# Reshaping an antibody Fv against a nucleotidyltransferase family protein

The target is a nucleotidyltransferase family protein from Alphaproteobacteria: MTEAVSGRQQAHEPATLTNGRPRRHVRPSVLLERYRNEIRSIVTRHRGANPRVFGSVLRGTDTEDSDLDLLVDPGPGQRMTLFDLSAMFCEIEDLLQIPIDVQTTGGMPTRICEQIEREAQPV

The starting binder is an antibody Fv: VH: QVQLVQSGAEVKKPGSSVKVSCKASGGTFSKRVTSWVRQAPGQGLEWMGGIVAILGFTNYAQKFQGRVTITADESSAYMELSSLRSEDTAVYYCATDTRDPGDYGFHYWGQGTLVTVSS VL: DIQMTQSPSTLSASVGDRVTITCRASQNIDNSLAWYQQKPGKAPNLLIYKASTLHTGVPSRFSGSGSGTEFTLTISSLQPDDLATYYCQQFDYPSTFGQGTKVEVK

A model of the two together, with the target as the first chain:
């Protein structure tokens, strides 16, 4: 019965596709601390706003094999498209060289979206 | 170099469904917006919808909402159009954007798949 | 939805002529616009993206300009190989194409 919004279930594996460069083995929380301003800039450049973290980084349980999970909103008065999300994903992956996930509130099941929105922390 | 190869031409009856496939070689498929674009005989290009497979997001043009389903994995994309009508006779293309972020434009196109809907 | 209106619908010109095709968006799309060339029986080919950036391998006689709502594709000196139909496309949601401009060589 339940289907993921946009026809997708949560991805739990590291991405198998890269930009041709080796994956870093660094905790996402370390990269977040180092690059948070660049992440904010990428999100804004692609009509997004308010990037937040969830998942293992939020819980403080991330390891060198963990993903960085991000939640973004559309920018004020803007519509964020598939093209924006794809570009945002690619630029953040290029910056950090670890597996990442970029989600919007419309891209998650309603109950999960409400919980993540309550708990997610600002980048 | 990414090359997109589509499944072969189909002849369908009204009310049935068609599923067209698009297979990528020489590159990655899952990070890009993969779109389906159709062109009826003698007509212009019409965007149907797209997917970013690695993120699991789809968008559909409102005209096709409820009839089209787009799915994809790392190497292939699929478009299924249901409740076919004669006006759905068209060449269906898959297309992907550039590998460079923010470069909106379909850099790679499949060869097209003719779907003919007739009694 | 954002409508893209191309003009002219059909254009006939001589080899060597400067050709101009216009595309108008019903709303501001900044520079999120691409131009394509399509020859009969073939898939479209990307010419221009971000309104003015020439795609790799496209002859320098092609150029694009404009932002906001009004965009132009220019062929500085028309060649026989340029006989085709040209489309603009915007990348807001949902993405839409112009109706096309068929270019014929006299």
């Amino acid at each position: 019965m339940t289907e993921a919004v946009s026809g997708r279930q949560q991805a739990h594996e590291p991405a198998t596709l890269t930009n041709g460069r080796p994956r870093r083995h660094v905790r996402p929380s370390v990269l977040l601390e180092r690059y948070r301003n660049e992440i904010r800039s990428i999100v804004t450049r692609h009509r997004g706003a308010n990037p937040r973290v969830f998942g293992s980084v939020l819980r403080g349980t991330d390891t060198e094999d963990s993903d960085l999970d991000l939640l973004v909103d559309p920018g004020p008065g803007q519509r964020m498209t598939l093209f924006d999300l794809s570009a945002m994903f690619c630029e953040i992956e290029d910056l950090l060289q670890i597996p990442i996930d970029v989600q919007t509130t419309g891209g998650m099941p309603t109950r999960i979206c409400e919980q993540i929105e309550r708990e997610a922390q600002p980048v | 170099q990414v090359q997109l190869v589509q499944s072969g031409a189909e002849v369908k009856k009204p009310g049935s469904s068609v599923k067209v496939s698009c297979k990528a070689s020489g590159g990655t498929f899952s990070k890009r917006v993969t779109s389906w674009v159709r062109q009826a005989p003698g007509q212009g290009l019409e965007w149907m919808g797209g997917i970013v497979a690695i993120l699991g997001f789809t968008n559909y043009a409102q005209k096709f909402q409820g009839r089209v389903t787009i799915t994809a994995d790392e190497s292939s994309a699929y478009m299924e159009l249901s409740s076919l009508r004669s006006e759905d006779t068209a060449v269906y293309y898959c297309a992907t954007d550039t590998r460079d972020p923010g470069d909106y434009g379909f850099h790679y196109w499949g060869q097209g798949t003719l779907v003919t809907v007739s009694s | 939805d954002i409508q893209m209106t191309q003009s002219p619908s059909t254009l006939s010109a001589s080899v060597g002529d400067r050709v101009t095709i216009t595309c108008r968006a019903s709303q501001n799309i900044d520079n999120s616009l691409a131009w394509y060339q399509q020859k009969p029986g073939k898939a479209p080919n990307l010419l221009i993206y971000k309104a003015s950036t020439l795609h790799t391998g496209v002859p320098s006689r092609f150029s694009g300009s404009g932002s906001g709502t009004e965009f132009t594709l220019t062929i500085s000196s028309l060649q026989p190989d340029d006989l085709a139909t040209y489309y603009c496309q915007q990348f807001d949601y949902p993405s839409t194409f112009g109706q096309g401009t068929k270019v014929e060589v006299k």

The site centres on a helical stretch of the target that presents hydrophobic L82, F83, L85 and F89, with V102 on a nearby strand. Charged residues, including R47 and E93, lie around it. Binder residues are marked HC (heavy chain) or LC (light chain), and unmarked residues belong to the target. Numbering is sequential along each chain and follows no antibody scheme.

All structures and binding effects here are computed, not measured. Each candidate is built from the incumbent, the best design so far, and compared with it.

## The heavy-chain loops

Changing HC G to D at position 102 and HC Y to G at position 104 is predicted to leave binding about the same. In CDR-H3, HC Y104 rests against F83 and hydrogen-bonds to D84, whereas glycine only grazes F83. HC G102 brushes A87, and its replacement finds no lasting partner. The tyrosine's contacts appear dispensable here, and the starting design stays.

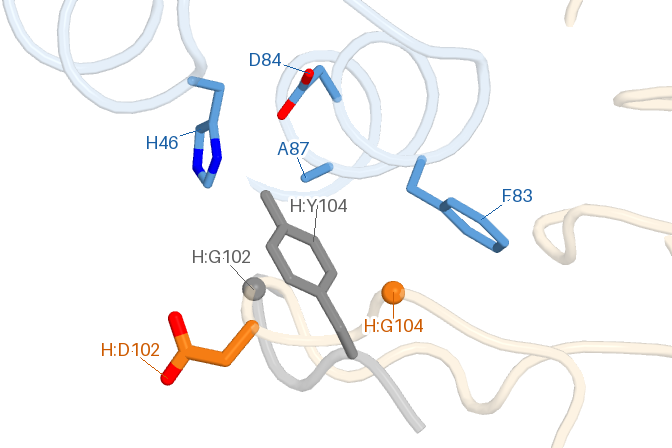
HC G102D and Y104G near target H46, F83, D84 and A87, with old side chains in gray, new ones in orange and target residues in blue. Dashes in these pictures mark polar contacts in a single prediction; the description keeps to bonds found in a majority of the models.

Next come HC L to D at position 55 and HC F to Y at position 57, both in CDR-H2: predicted binding deteriorates versus the incumbent. HC L55 nestles among L85, F89 and V102, while aspartate touches Q103 instead. HC Y57 keeps the phenylalanine's contacts with L82 and L85, trades G107 for T104 and hydrogen-bonds to the M80 backbone. The pose shifts, HC I54 leaves F89, and HC K31 switches its salt bridge from E93 to D101. A charge probably suits this oily patch poorly, though either change could contribute.

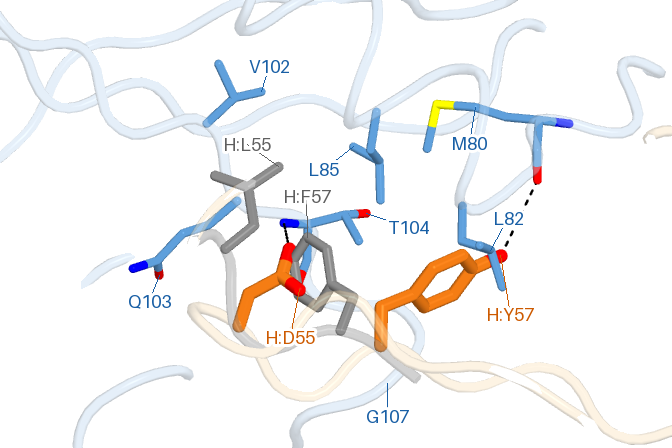
HC L55D and F57Y with target M80, L82, L85, V102, Q103 and T104.

In terms of binding the target, HC S to T at position 30 with HC L to I at position 55 is expected to make the binder inferior to the incumbent. Neither residue at HC position 30, in CDR-H1, holds a steady contact. HC I55 retains F89 but loses L85 and V102, and the pose moves. Isoleucine branches closer to the backbone than leucine, so shape may matter here as well as hydrophobicity.

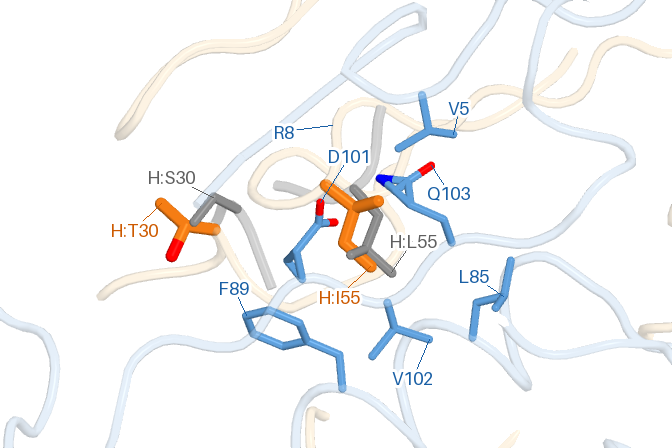
HC S30T and L55I with target L85, F89 and V102.

## The R47 edge and the hydrophobic centre

Changing HC R to A at position 32 and LC D to Y at position 92 is predicted to improve binding. In CDR-L3, LC D92 forms a salt bridge with R47. Tyrosine hydrogen-bonds to that arginine and also lies against R47, R79 and T81, as a broad ring can along arginine side chains. HC position 32 has no steady contact before or after. Elsewhere, HC R99 reaches C90, while HC N59 leaves L82 and HC P101 leaves A87. The tyrosine's wider footprint is a plausible explanation, but an indirect effect of the alanine cannot be excluded. Both changes enter the incumbent.

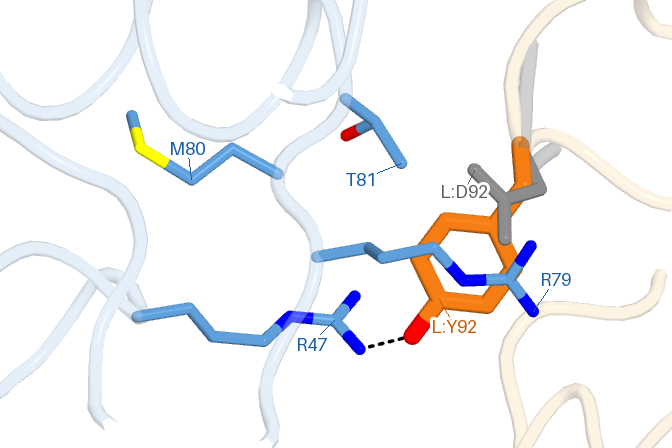
LC D92Y with target R47, R79, M80 and T81, the old binder laid onto the new pose.

HC G to L at position 50 is paired with HC Y to W at position 104: predicted binding falls far below the incumbent's. In CDR-H2, leucine turns a glancing contact with L82 into a firm one. In this incumbent, HC Y104 hydrogen-bonds to R47 and D84 and also touches T81 and F83, whereas tryptophan keeps only F83. HC K31 loses F89, and HC F57 loses T104. Since glycine was tolerated at HC position 104, added bulk is a likelier problem than lost hydrogen bonds alone.

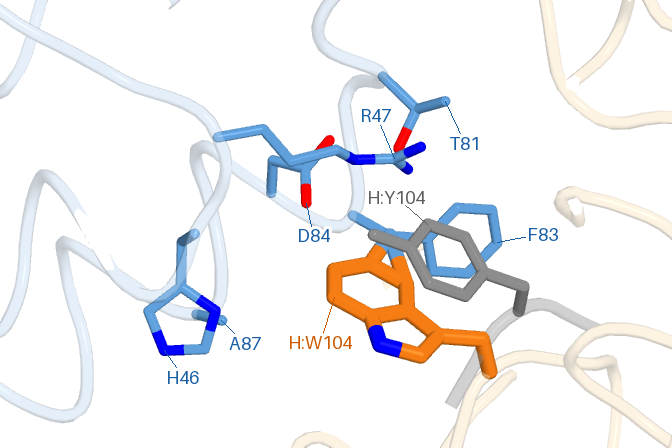
HC Y104W with target R47, T81, F83 and D84.

For target binding, HC F to W at position 57 with HC Y to S at position 104 is expected to leave the binder on par with the incumbent. HC W57 gives up L82, keeps L85, T104 and M108, and adds T110 and a hydrogen bond to Q103. HC S104 loses the tyrosine's network and merely skims F83. Gains and losses may cancel, or both positions may be permissive. The incumbent stays.

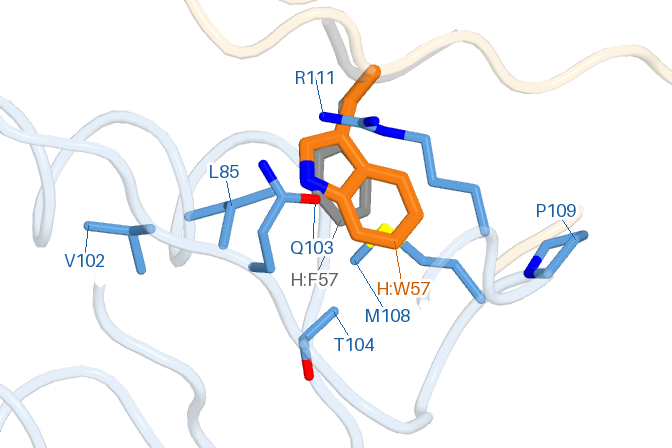
HC F57W with target L85, Q103, T104 and M108.

Changing HC L to N at position 55 and LC Y to K at position 92 is predicted to weaken binding sharply. Asparagine hydrogen-bonds to the V102 backbone but gives up the leucine's hydrophobic contacts. LC K92 keeps only a backbone hydrogen bond to R47 and brings positive charge near the target's arginines. The pose shifts, and LC D30 loses a salt bridge with R47. Both changes look chemically unfavorable, and their shares cannot be separated.

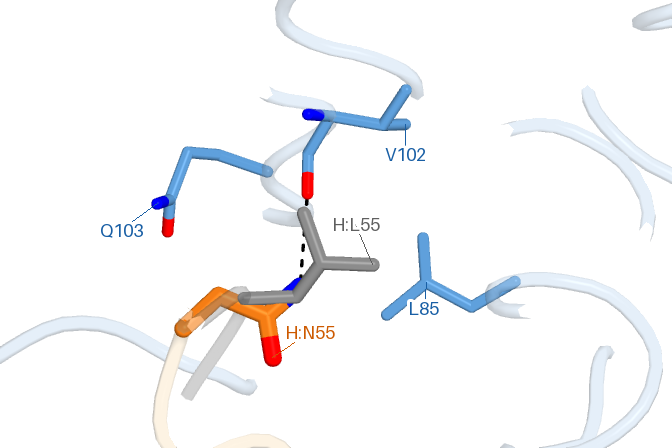
HC L55N with target L85, V102 and Q103, the old binder laid onto the new pose.

The next candidate takes HC G to W at position 50 and LC Y to W at position 92: predicted binding holds steady. HC W50 settles against L82. LC W92 retains R79 but loses R47 and T81, while LC N31 picks up a hydrogen bond to R47. Neither change is kept. Because HC position 50 accepts tryptophan here, size alone is unlikely to have made leucine there harmful.

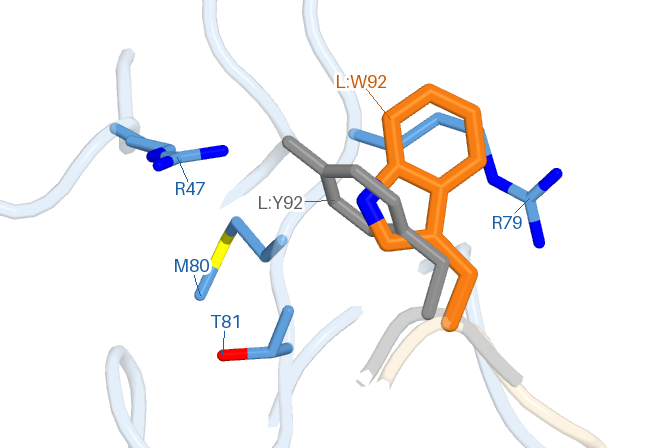
LC Y92W with target R47, R79, M80 and T81.

## Around L82 and F83

As a binder of the target, the candidate with HC I to L at position 51 and HC G to A at position 56 is modelled as comparable to the incumbent. Both residues at HC position 51 only graze L82. HC G56 makes a backbone hydrogen bond to R111, which fades to a slight touch with alanine. These CDR-H2 positions seem peripheral, and the incumbent stands.

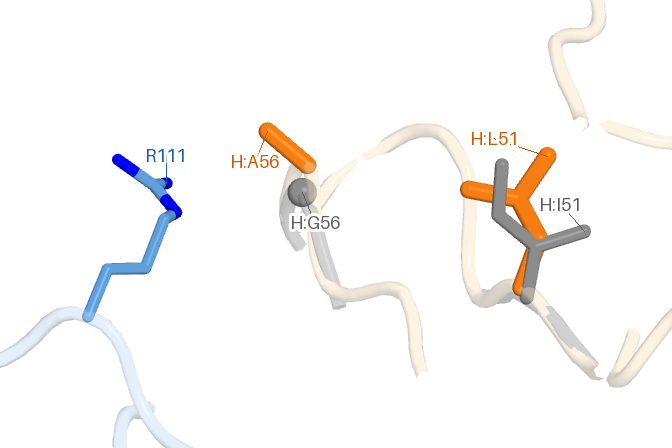
HC I51L and G56A with target R111.

Changing HC V to I at position 33 and HC D to L at position 97 is predicted to weaken binding. In CDR-H1, isoleucine keeps L82 and F83 and adds S86. In CDR-H3, leucine meets F83 just as aspartate does. However, the pose shifts, HC K31 loses its backbone hydrogen bond to S86, and LC S32 loses its bond to R47. The larger side chains may crowd an already close fit.

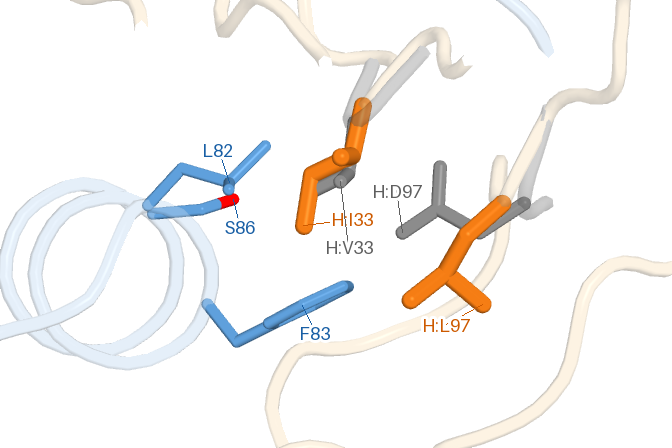
HC V33I and D97L with target L82, F83 and S86, the old binder laid onto the new pose.

## CDR-L3 and the rim of the site

LC F to P at position 91 comes with LC Y to D at position 92: predicted binding deteriorates. Proline still touches F83, but it lacks an aromatic ring and constrains the backbone. The restored aspartate forms a salt bridge with R79, touches T81 and hydrogen-bonds to the L82 backbone, while contact with R47 disappears. In the shifted pose, LC Y93 moves from M108 and P109 to L82. The new polar bonds apparently fail to offset the rearrangement.

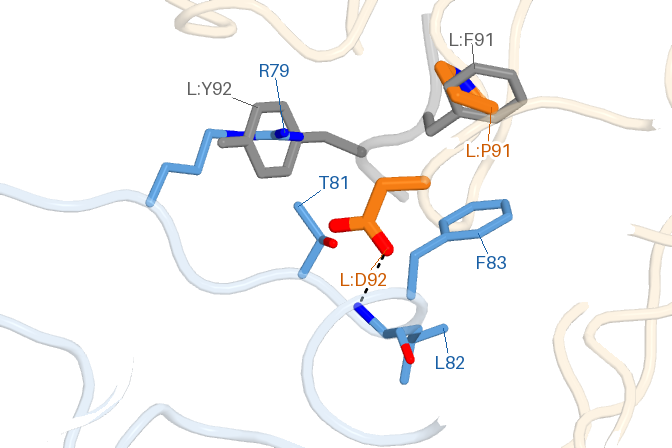
LC F91P and Y92D with target R79, T81, L82 and F83, the old binder laid onto the new pose.

In terms of binding the target, LC Y to D at position 93 with LC S to V at position 95 is expected to make the binder superior to the incumbent. LC Y93 lies against M108 and P109, whereas aspartate forms a salt bridge with R79. LC S95 has no steady contact, but valine reaches F83. As the pose shifts, HC N59 regains L82 and LC Y92 adds a backbone hydrogen bond to R47, although HC F57 loses L82, T104 and M108. Charge pairing and extra cover for F83 could both help, and both changes are carried forward.

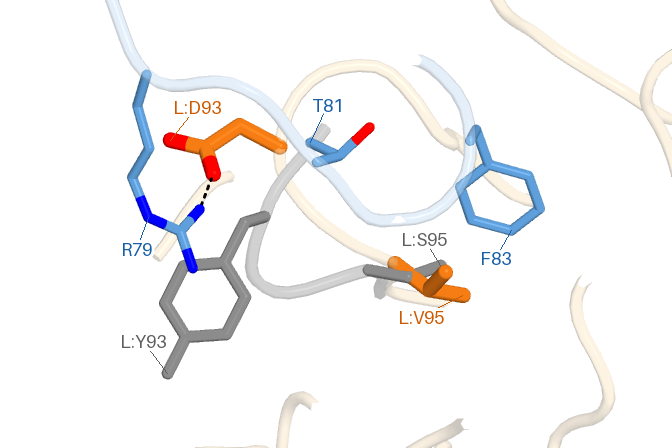
LC Y93D and S95V with target R79, T81 and F83, the old binder laid onto the new pose.

Changing HC T to G at position 28 and HC R to L at position 99 has no clear predicted effect on binding. HC position 28, in CDR-H1, has no steady contact either way, and HC L99, in CDR-H3, loses only the arginine's faint touch on C90. HC Y104 gains contact with F83, including a hydrogen bond to its backbone, but the incumbent stays.

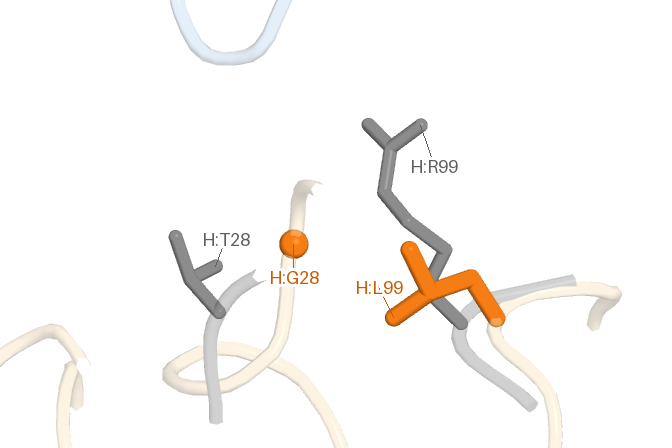
HC T28G and R99L, with no target residue close enough to be drawn.

LC D to Y at position 93 is combined with LC V to L at position 95: predicted binding drops steeply versus the incumbent. Tyrosine replaces the R79 salt bridge with a backbone hydrogen bond, and leucine still touches F83. The pose shifts, separating HC F57 from Q103 and HC Y104 from A87, and breaking the backbone bond from LC Y92 to R47. The lost charge pair, the longer leucine or both may be responsible.

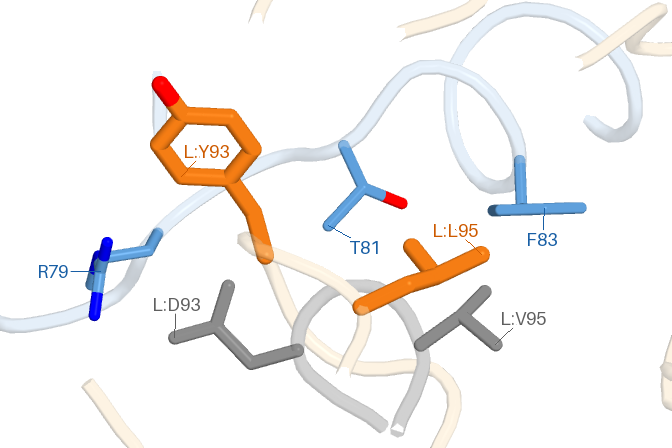
LC D93Y and V95L with target R79, T81 and F83.

## The interface as a whole

The best design carries HC R32A and LC D92Y, Y93D and S95V. It is predicted to bind far better than the start, with a confidently modelled interface.

Its sequence is: VH: QVQLVQSGAEVKKPGSSVKVSCKASGGTFSKAVTSWVRQAPGQGLEWMGGIVAILGFTNYAQKFQGRVTITADESSAYMELSSLRSEDTAVYYCATDTRDPGDYGFHYWGQGTLVTVSS VL: DIQMTQSPSTLSASVGDRVTITCRASQNIDNSLAWYQQKPGKAPNLLIYKASTLHTGVPSRFSGSGSGTEFTLTISSLQPDDLATYYCQQFYDPVTFGQGTKVEVK

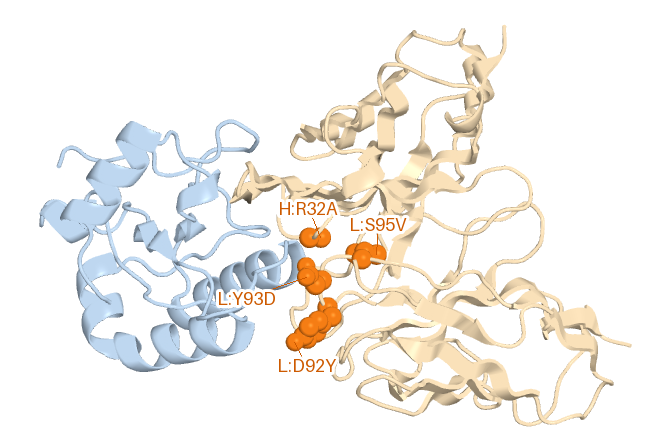
The final complex, with the target in pale blue, the binder in pale orange and side chains that differ from the start as orange spheres.

The predictions favor a close hydrophobic fit around the target's helix. F83 is surrounded by HC V33, D97 and F106 and LC F91 and V95, while HC V33, V52 and N59 cover L82. The patch of L85, F89 and V102 suits leucine at HC position 55, flanked by HC I54 and an aromatic residue at HC position 57.

At the rim, they favor an aromatic residue at LC position 92, with tyrosine meeting R47, and aspartate at LC position 93 opposite R79. HC K31 pairs with E93 and hydrogen-bonds to S86 through its backbone.

Since every change was tested with a partner, the warnings are tentative. The predictions argue against replacing HC L55 with a polar or beta-branched residue, and against tryptophan at HC position 104, where small residues are tolerated. They also disfavor proline at LC position 91, lysine at LC position 92, and larger aliphatic side chains at HC position 33 or LC position 95, where the fit around F83 may already be snug.